# Minibinder design against an ATP synthase delta/epsilon domain

The target is a Eubacteriales protein containing the N-terminal domain of the ATP synthase F1 delta/epsilon subunit.

Target sequence: MLDRLTLTILTADKRFYQGDVKRINITNKEGILEILPNHIPLITTVIPSVTRFVDIEGKEHRLFTSAGIIRVKKGQVDLLCEDSKWVDNQ

The site lies mostly on β-strands. Target L10, I43, I69 and L80 offer a hydrophobic surface, accompanied by the charged target residues K29, R71, K73, D78 and E82.

The starting binder has 87 residues: MKKKKFDIDEIEELFKEDDEEGILAAGEPHPYSDEELDEAFQKLLPRLFRYFKKVGNKRGAKAVIAFAKMLGYKDVVEKLRKEFEEQ

The predicted pose of the binder on its target:
């Protein structure tokens, strides 16, 4: 719990990602937020942006996420957006 | 060129429909319990679902139901599935 987040990303069509991560950076209208495992509860919107997370092995993943909403609670991050795709392959 | 996508401005207006939960506005975390967050989100998801139904975005409406199911909000899932089928 204190050393990882369970990240779930759902798009309008499918479950895009689910796994444990060390941290995730999301973007809302006010800027970039870094979510660590001990982050306080938060509900916010996200804007179309490149989203980054680091998995438990230390590898960085980058994906485009469209507009959506995110729920942050202790040890969990859950994102709903309309569309998403990985950036590292392109 | 209809707006059937997730529209951030309209979604944020849904956050404002409940004064007790106006603190769900974007960008500023507040010190709530996990239970208070779950209560707020269970109110938000039906509003978002009905917004998508209103604008004719069936993909978005189904996505909200799937999200509620993934989050474990079983009562919300059951209610919204019935509303989806009544249309």
């Amino acid at each position: 719990m204190l050393d990882r987040l369970t990240l779930t990303i759902l798009t309008a069509d499918k479950r895009f990602y689910q796994g444990d991560v060390k941290r995730i950076n999301i973007t809302n209208k006010e800027g970039i937020l870094e979510i660590l495992p001990n982050h306080i509860p938060l509900i916010t919107t996200v804007i179309p942006s490149v989203t980054r997370f680091v998995d438990i092995e230390g590898k960085e993943h980058r994906l485009f996420t469209s507009a959506g909403i995110i729920r942050v609670k202790k040890g969990q991050v859950d994102l709903l957006c309309e569309d998403s795709k990985w950036v590292d392959n392109q | 060129m209809k707006k059937k996508k997730f529209d951030i401005d309209e979604i944020e207006e849904l956050f404002k429909e409940d004064d007790e939960e106006g603190i769900l506005a974007a960008g500023e975390p507040h010190p709530y319990s996990d239970e208070e967050l779950d209560e707020a989100f269970q109110k938000l998801l039906p509003r978002l679902f009905r917004y998508f139904k209103k604008v004719g975005n069936k993909r978005g409406a189904k996505a909200v139901i799937a999200f509620a199911k993934m989050l474990g909000y079983k009562d919300v899932v059951e209610k919204l599935r019935k509303e989806f089928e009544e249309q």

All structures here are computed, and every outcome is judged from those models rather than measured. Each design applies swaps to the incumbent, the best design so far. Target residues are labelled as such; all others are the binder's.

## The N-terminal loop and helix 1

Design 1 is F6->W/A66->E. F6, in the N-terminal loop, lies against target A67, G68 and L80 through E82, while A66 in helix 3 grazes target L10. Judged against the starting binder, the predicted hold is firmer, and this becomes the incumbent. W6 keeps the same partners and the backbone hydrogen bond to target E82, and E66 stays peripheral. The larger ring may cover the patch better, though neither swap is tested alone.

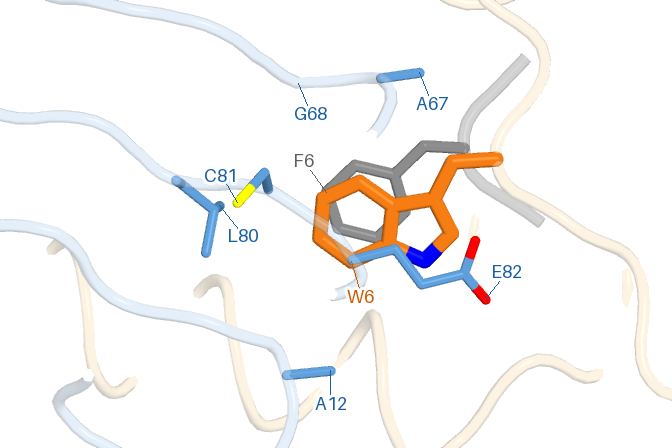
F6->W beside target A67, G68, L80 and E82, with the old side chain gray, the new one orange and target residues blue. These views use one predicted model apiece and draw its polar contacts as dashes; the discussion ignores those that don't recur across predictions.

Design 2 is I8->V/K16->R. I8 in helix 1 touches target K29, T45 and A67; loop residue K16 has no lasting contact. The prediction shows no change from the incumbent, which stays. V8 keeps those partners and adds target I47, so a smaller branched side chain seems sufficient.

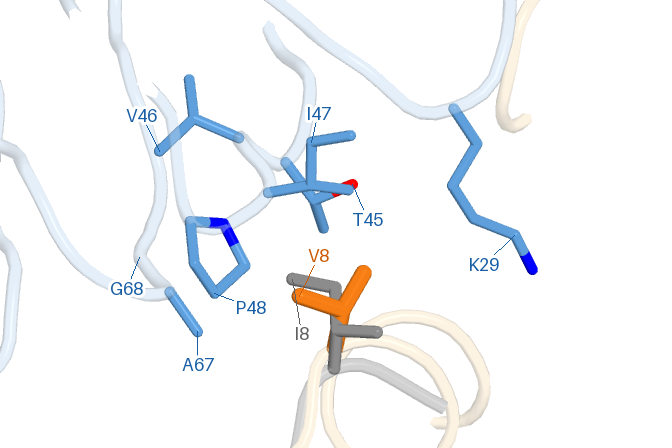
I8->V near target K29, T45, I47 and A67.

## Helices 2 and 3 and the loops

Design 3 is Y32->F/L37->I. Loop residue Y32 rests on target P41, and L37 in helix 2 meets target P41 through I43, R71 and K73. In the model it performs like the incumbent and is not kept. F32 only skims target P41 and I37 loses target K73, suggesting that both contacts have some slack.

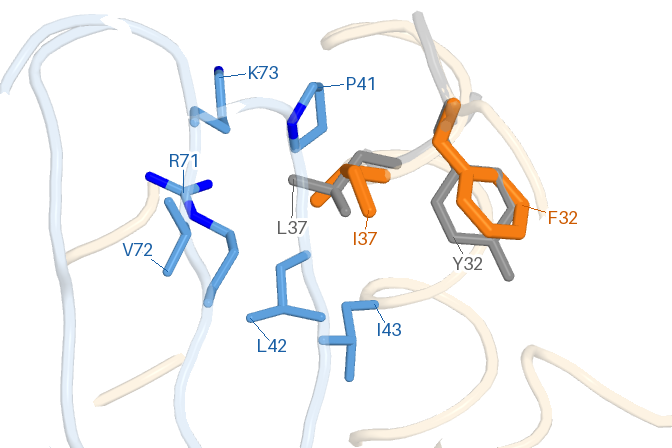
L37->I and Y32->F with target P41, I43, R71 and K73.

Design 4 is K5->Q/Y73->M, both in loops. K5 brushes target E82, and Y73 hydrogen-bonds to target R71. With these swaps, the binder is predicted to hold less firmly. Q5 remains marginal, while methionine has no hydroxyl to keep the bond, a plausible cause. M70 also leaves target R15.

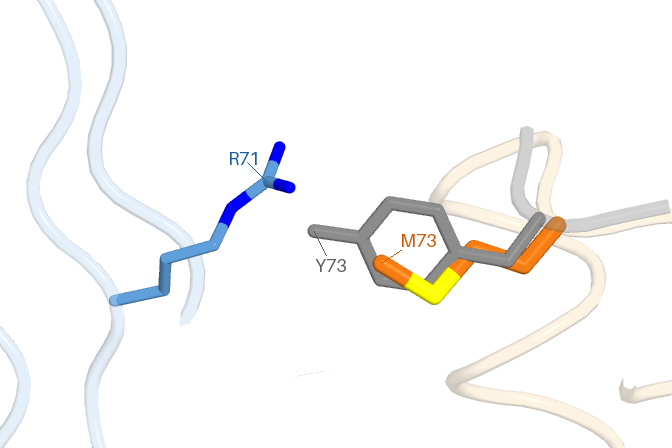
Y73->M beside target R71.

Design 5 is L45->A/F67->M/M70->I. L45 in helix 2 grazes target I69. In helix 3, F67 covers target L10, I69 and D78 through L80, and M70 meets target T8, L10 and R15. Against the incumbent, the computed hold is looser. I70 keeps its partners, but M67 retains only target D78 and L80, A45 loses contact, and F41 leaves target I43 and I69. Thinner hydrophobic cover probably explains the decline.

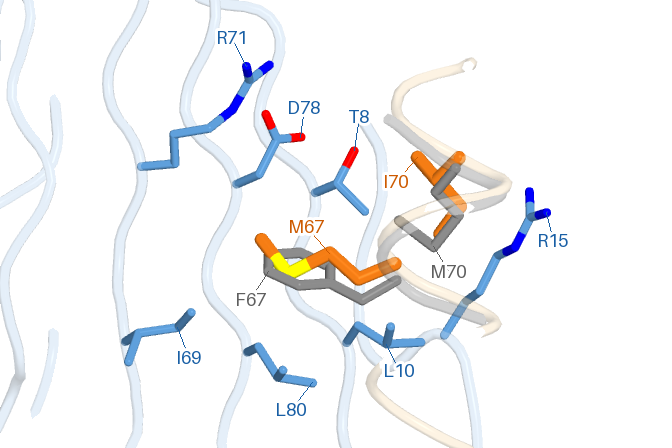
F67->M and M70->I over target T8, L10, I69 and L80.

Design 6 is W6->M/Y32->F, replacing the rings on the target's G68/L80 patch and target P41. The model gives a regression from the incumbent. M6 keeps the backbone bond but gives up target G68, L80 and C81, and F32 disengages. Since design 3 tolerates F32, the missing tryptophan is the likelier cause.

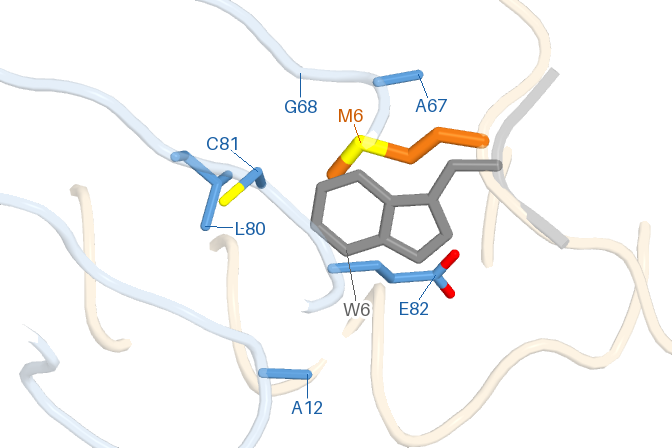
W6->M with target A67, G68, L80, C81 and E82.

Design 7 is P29->M/L37->T. Loop residue P29 has no stable contact in the incumbent; L37 sits between the target's I43 and R71 strands. The binder is expected to match the incumbent, which remains. T37 loses target P41 and L42, while M29 forms a main-chain hydrogen bond with target I43 and nearby loop residues gain contacts. The changes may cancel.

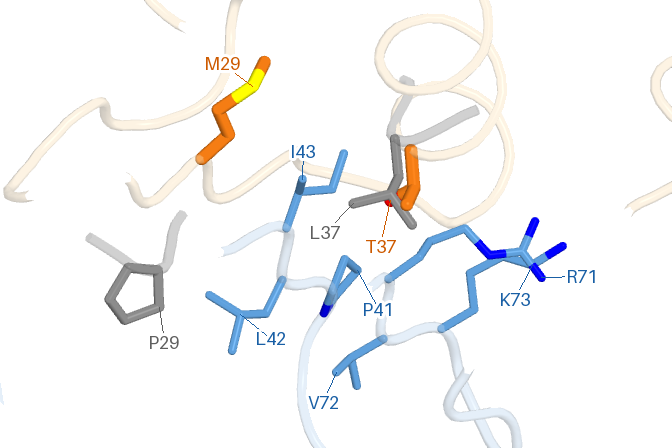
L37->T and P29->M around target P41, L42, I43 and R71.

Design 8 is H30->F/L71->R. Loop residue H30 skims target P41 and L42, and L71 in helix 3 leans on target R71 and D78. With this pair, the modelled binder holds less firmly. F30 stays marginal. The new arginine forms a salt bridge with target D78 but sits close to target R71, and F67 loses target I69 and L79. Repulsion and disturbed packing may outweigh the bridge.

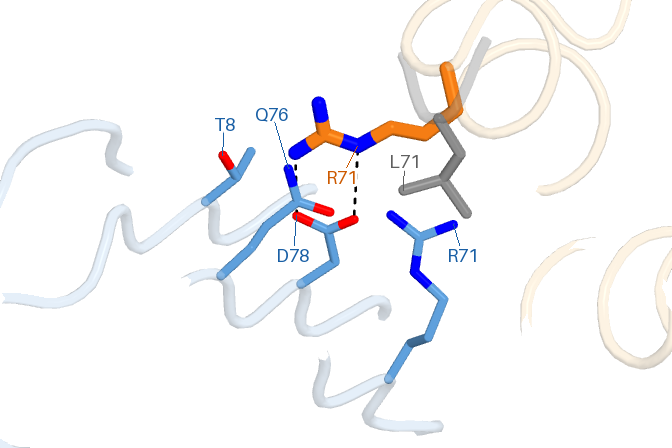
Binder L71->R among target R71, Q76 and D78.

Design 9 is F41->P/L48->M, both in helix 2. F41 contacts target I43, I69 and R71; L48 just reaches target I69 and L80. The predicted grip is looser than the incumbent's. M48 settles on target I69, but P41 in the binder keeps only target I43, and D38 loses its salt bridge to target R71. Proline probably distorts the helix.

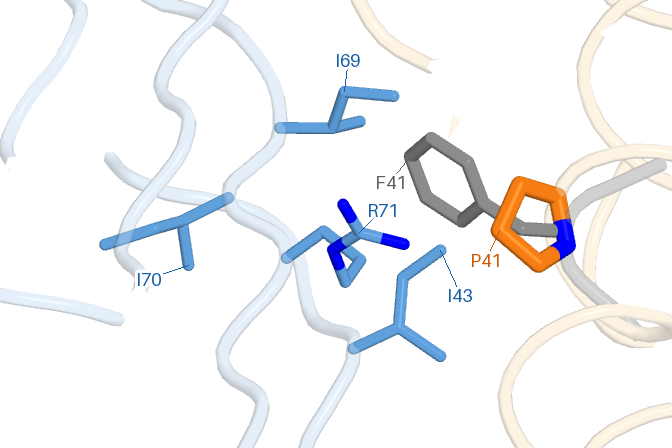
F41->P facing target I43, I69 and R71.

## The charged contacts and the N-terminal patch

Design 10 is E12->Q/D34->S/L71->W. E12 in helix 1 forms a salt bridge with target K29, D34 in helix 2 touches target K73, and L71 meets target R71 and D78. The prediction is a large regression. Q12 hydrogen-bonds to target K29 and T45 without the charge pairing, S34 draws back, and W71 adds a hydrogen bond to target D78. Removing two acids near target lysines may be costly, though tryptophan's bulk could also contribute.

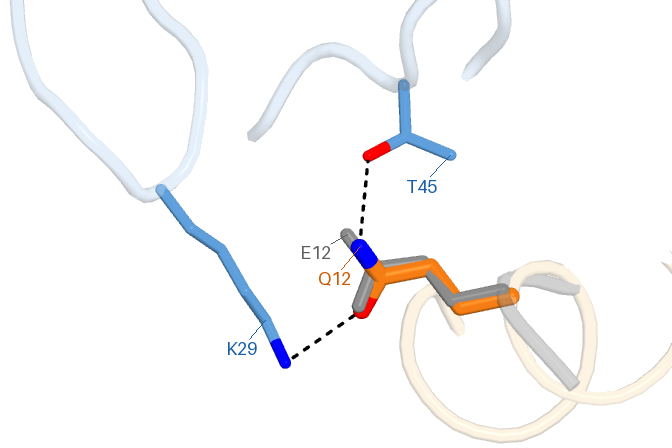
E12->Q with target K29 and T45.

Design 11 is W6->T/L24->Y. W6 spans the target's G68/L80 patch, and loop residue L24 brushes target I43. The modelled binder underperforms the incumbent. Neither new residue keeps a contact, although R59 gains salt bridges to target E82 and D83. Threonine is probably too small to stand in for the ring.

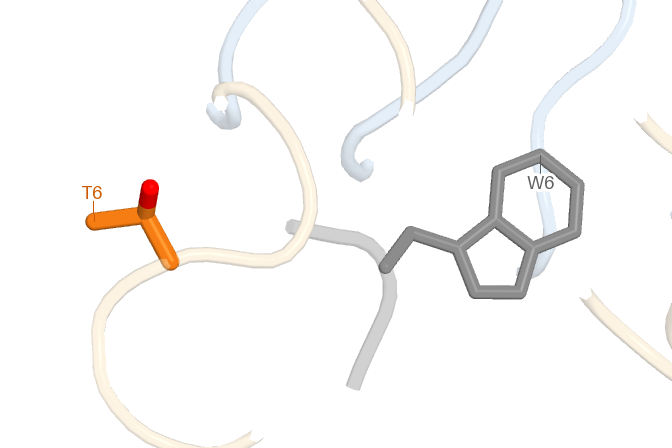
W6->T, with the old binder laid onto the new pose and no target residue near enough to draw.

Design 12 is I8->V/L48->V. I8 meets target K29, T45 and A67, and L48 lightly contacts target I69 and L80. With both valines, the binder is predicted to hold just as firmly, so the incumbent stays. V8 again adds target I47, and V48 rests on target I69. Both positions appear to accept modest trimming.

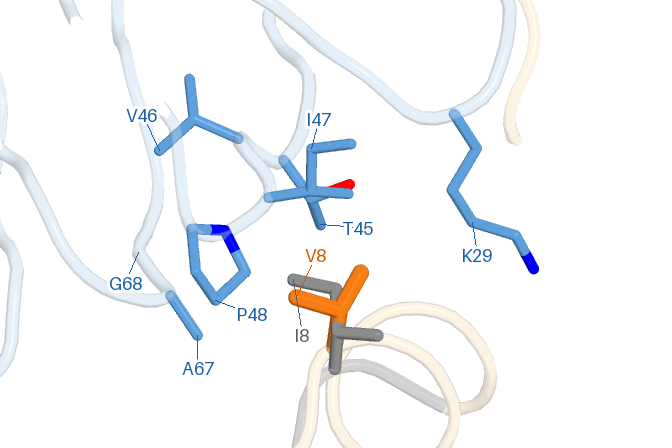
I8->V beside target K29, T45, I47 and A67.

## The strand face around target I43, I69 and L80

Design 13 is Y32->D/F41->H. Y32 lies on target P41, and F41 on target I43, I69 and R71. The computed hold is neither firmer nor looser, and the swaps are dropped. D32 disengages, while H41 keeps target I43 and R71. Position 41 apparently need not reach target I69.

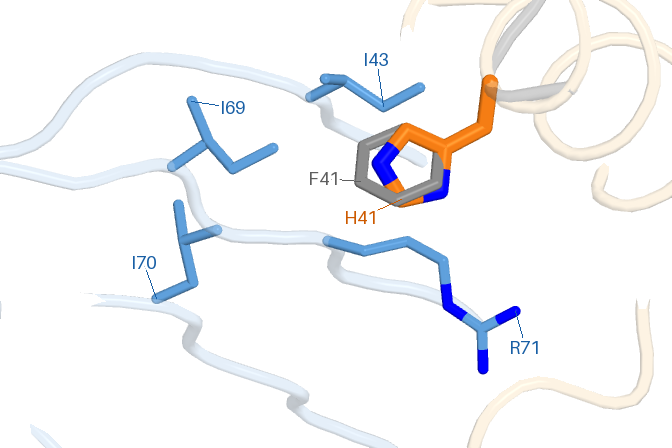
F41->H facing target I43, I69 and R71.

Design 14 is F41->M/L44->Y/L45->K, all in helix 2. Beside F41's patch, L44 grazes target I43 and I69, and L45 grazes the latter. The model shows a steep regression. M41 keeps only target I43, Y44 and K45 make no lasting contact, and W6 loses target A67 and G68. The leucines may help seat the binder, a role that more polar replacements would fill poorly.

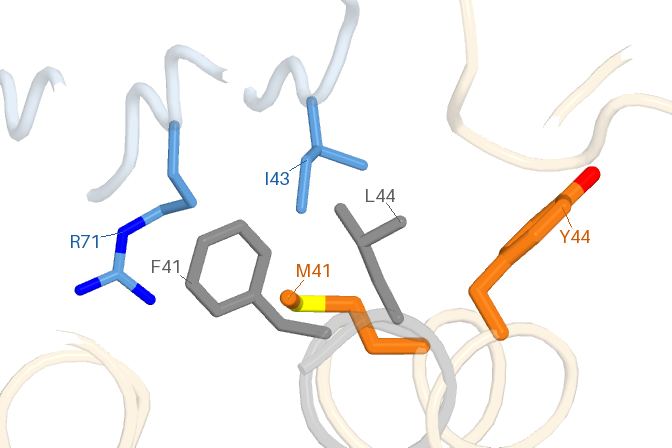
F41->M and L44->Y near target I43 and R71, with the old binder laid onto the new pose.

Design 15 is W6->Y/D34->A/F67->M. W6 and F67 cover patches that meet at target L80, and D34 touches target K73. The binder is predicted to fall far short of the incumbent. A34 keeps its contact, but Y6 retains only target A67 and loses the backbone bond, while M67 misses target I69 and L79. Weakening both aromatic anchors together is the likely cost.

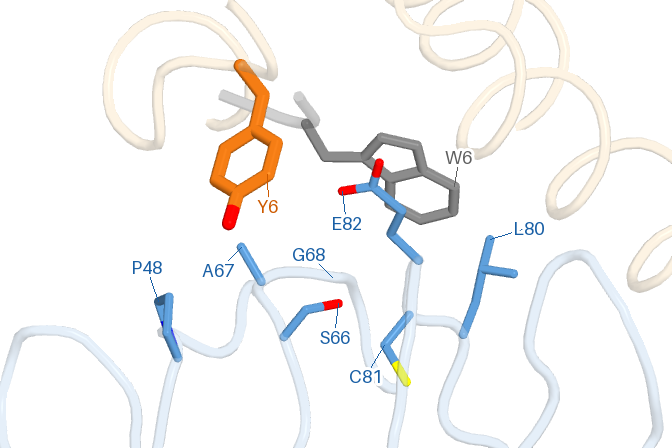
W6->Y with target A67, G68, L80 and E82.

Design 16 is F15->Y/L45->F. F15 in helix 1 lies across target I43 through T45 and I69, which L45 also brushes. With these swaps, the expected hold is less firm. Y15 loses target T44 and I69, F45 reaches target L80, and F67 leaves target I69, D78 and L79. The hydroxyl may suit this surface poorly, or the added ring may crowd F67.

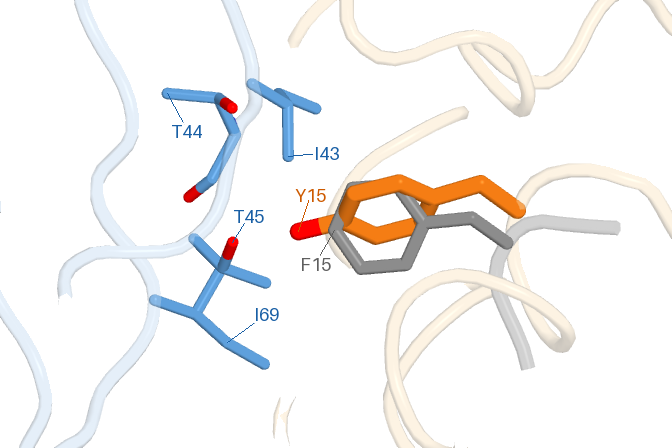
F15->Y over target I43, T44, T45 and I69.

Design 17 is I8->V/L37->F/F41->M. I8 meets target K29, T45 and A67, while L37 and F41 share target I43 and R71. Judged against the incumbent, the predicted hold is firmer, and all three swaps carry forward. V8 trades target T45 for I47, F37 trades target L42 for V72, and M41 keeps target I43 and R71. H30 gains a main-chain bond with target P41, and D34 a salt bridge with target K74. The larger F37 may seat helix 2 better beside a flexible methionine, but no design isolates it.

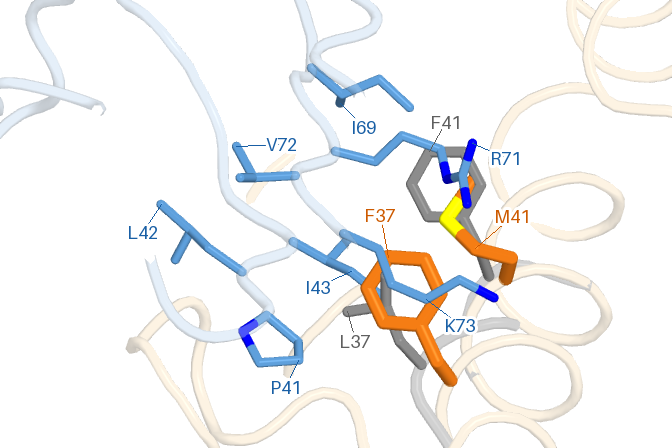
L37->F and F41->M with target P41, I43, R71 and V72.

Design 18 is F15->T/Q42->S. F15 now covers target I43 through T45; Q42 in helix 2 has no stable contact. The computed result is a regression from the new incumbent. T15 merely grazes target I69, and S42 stays out of contact, pointing to the lost ring as the probable cause.

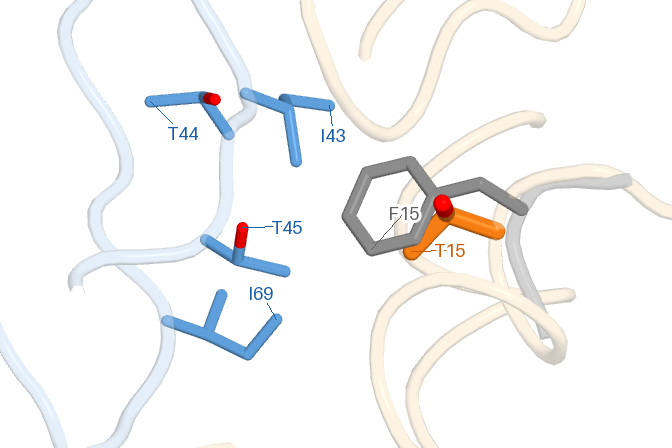
F15->T over target I43, T44, T45 and I69.

Design 19 is G27->M/Y32->T, in the loop before helix 2. G27's backbone hydrogen-bonds to target T44, and Y32 rests on target P41 and I43. In the model, the binder underperforms the incumbent. M27 loses that bond, T32 disengages, and H30's main-chain bond disappears. Glycine may permit a loop shape that methionine resists, though Y32 could matter more in this incumbent than before.

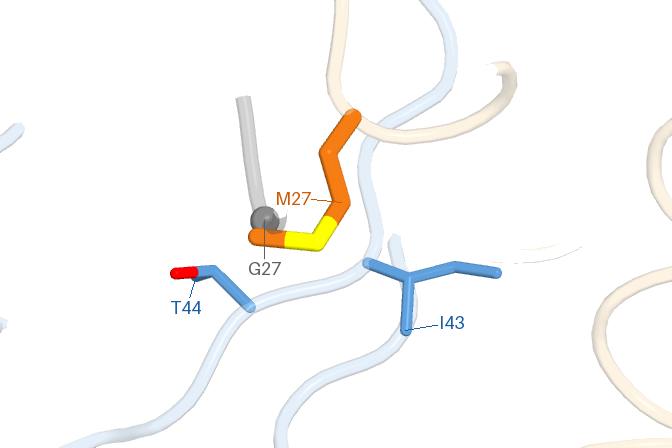
G27->M near target I43 and T44, with the old binder laid onto the new pose.

## The whole interface

The best overall is design 17, carrying F6->W/I8->V/L37->F/F41->M/A66->E. It is predicted to bind far better than the start, with a confidently modelled interface.

Final sequence: MKKKKWDVDEIEELFKEDDEEGILAAGEPHPYSDEEFDEAMQKLLPRLFRYFKKVGNKRGAKAVIEFAKMLGYKDVVEKLRKEFEEQ

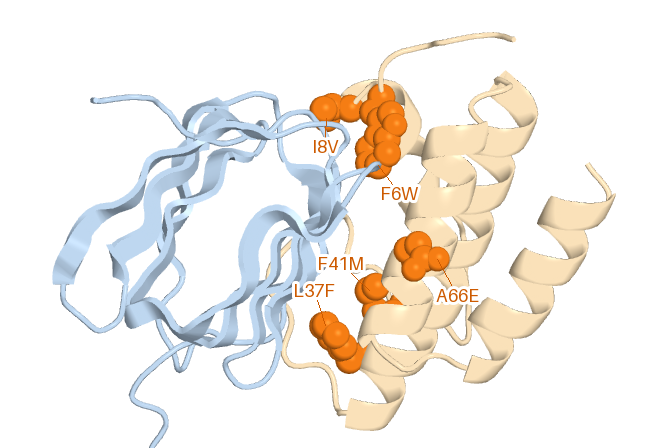
The final complex, with the target pale blue, the binder pale orange and side chains that differ from the start as orange spheres.

The predictions favor aromatic cover across the strands: W6 on target G68 and L80, F15 on target I43 through T45, and F67 on target L10, I69 and L80. The best design adds F37 and M41 against target I43 and R71. Position 8 accepts isoleucine or valine, and position 48 leucine or valine.

Around that core, the models favor keeping the acids D9 and E12 near target K29 and D34 near target K73 and K74, along with a loop whose backbone can bond to the target through G27 and H30.

Because swaps come in groups, the cautions are inferences. The predictions disfavor smaller residues at positions 6, 15 and 67, proline in helix 2, replacing leucines 44, 45 or 71, and a positive charge beside target R71.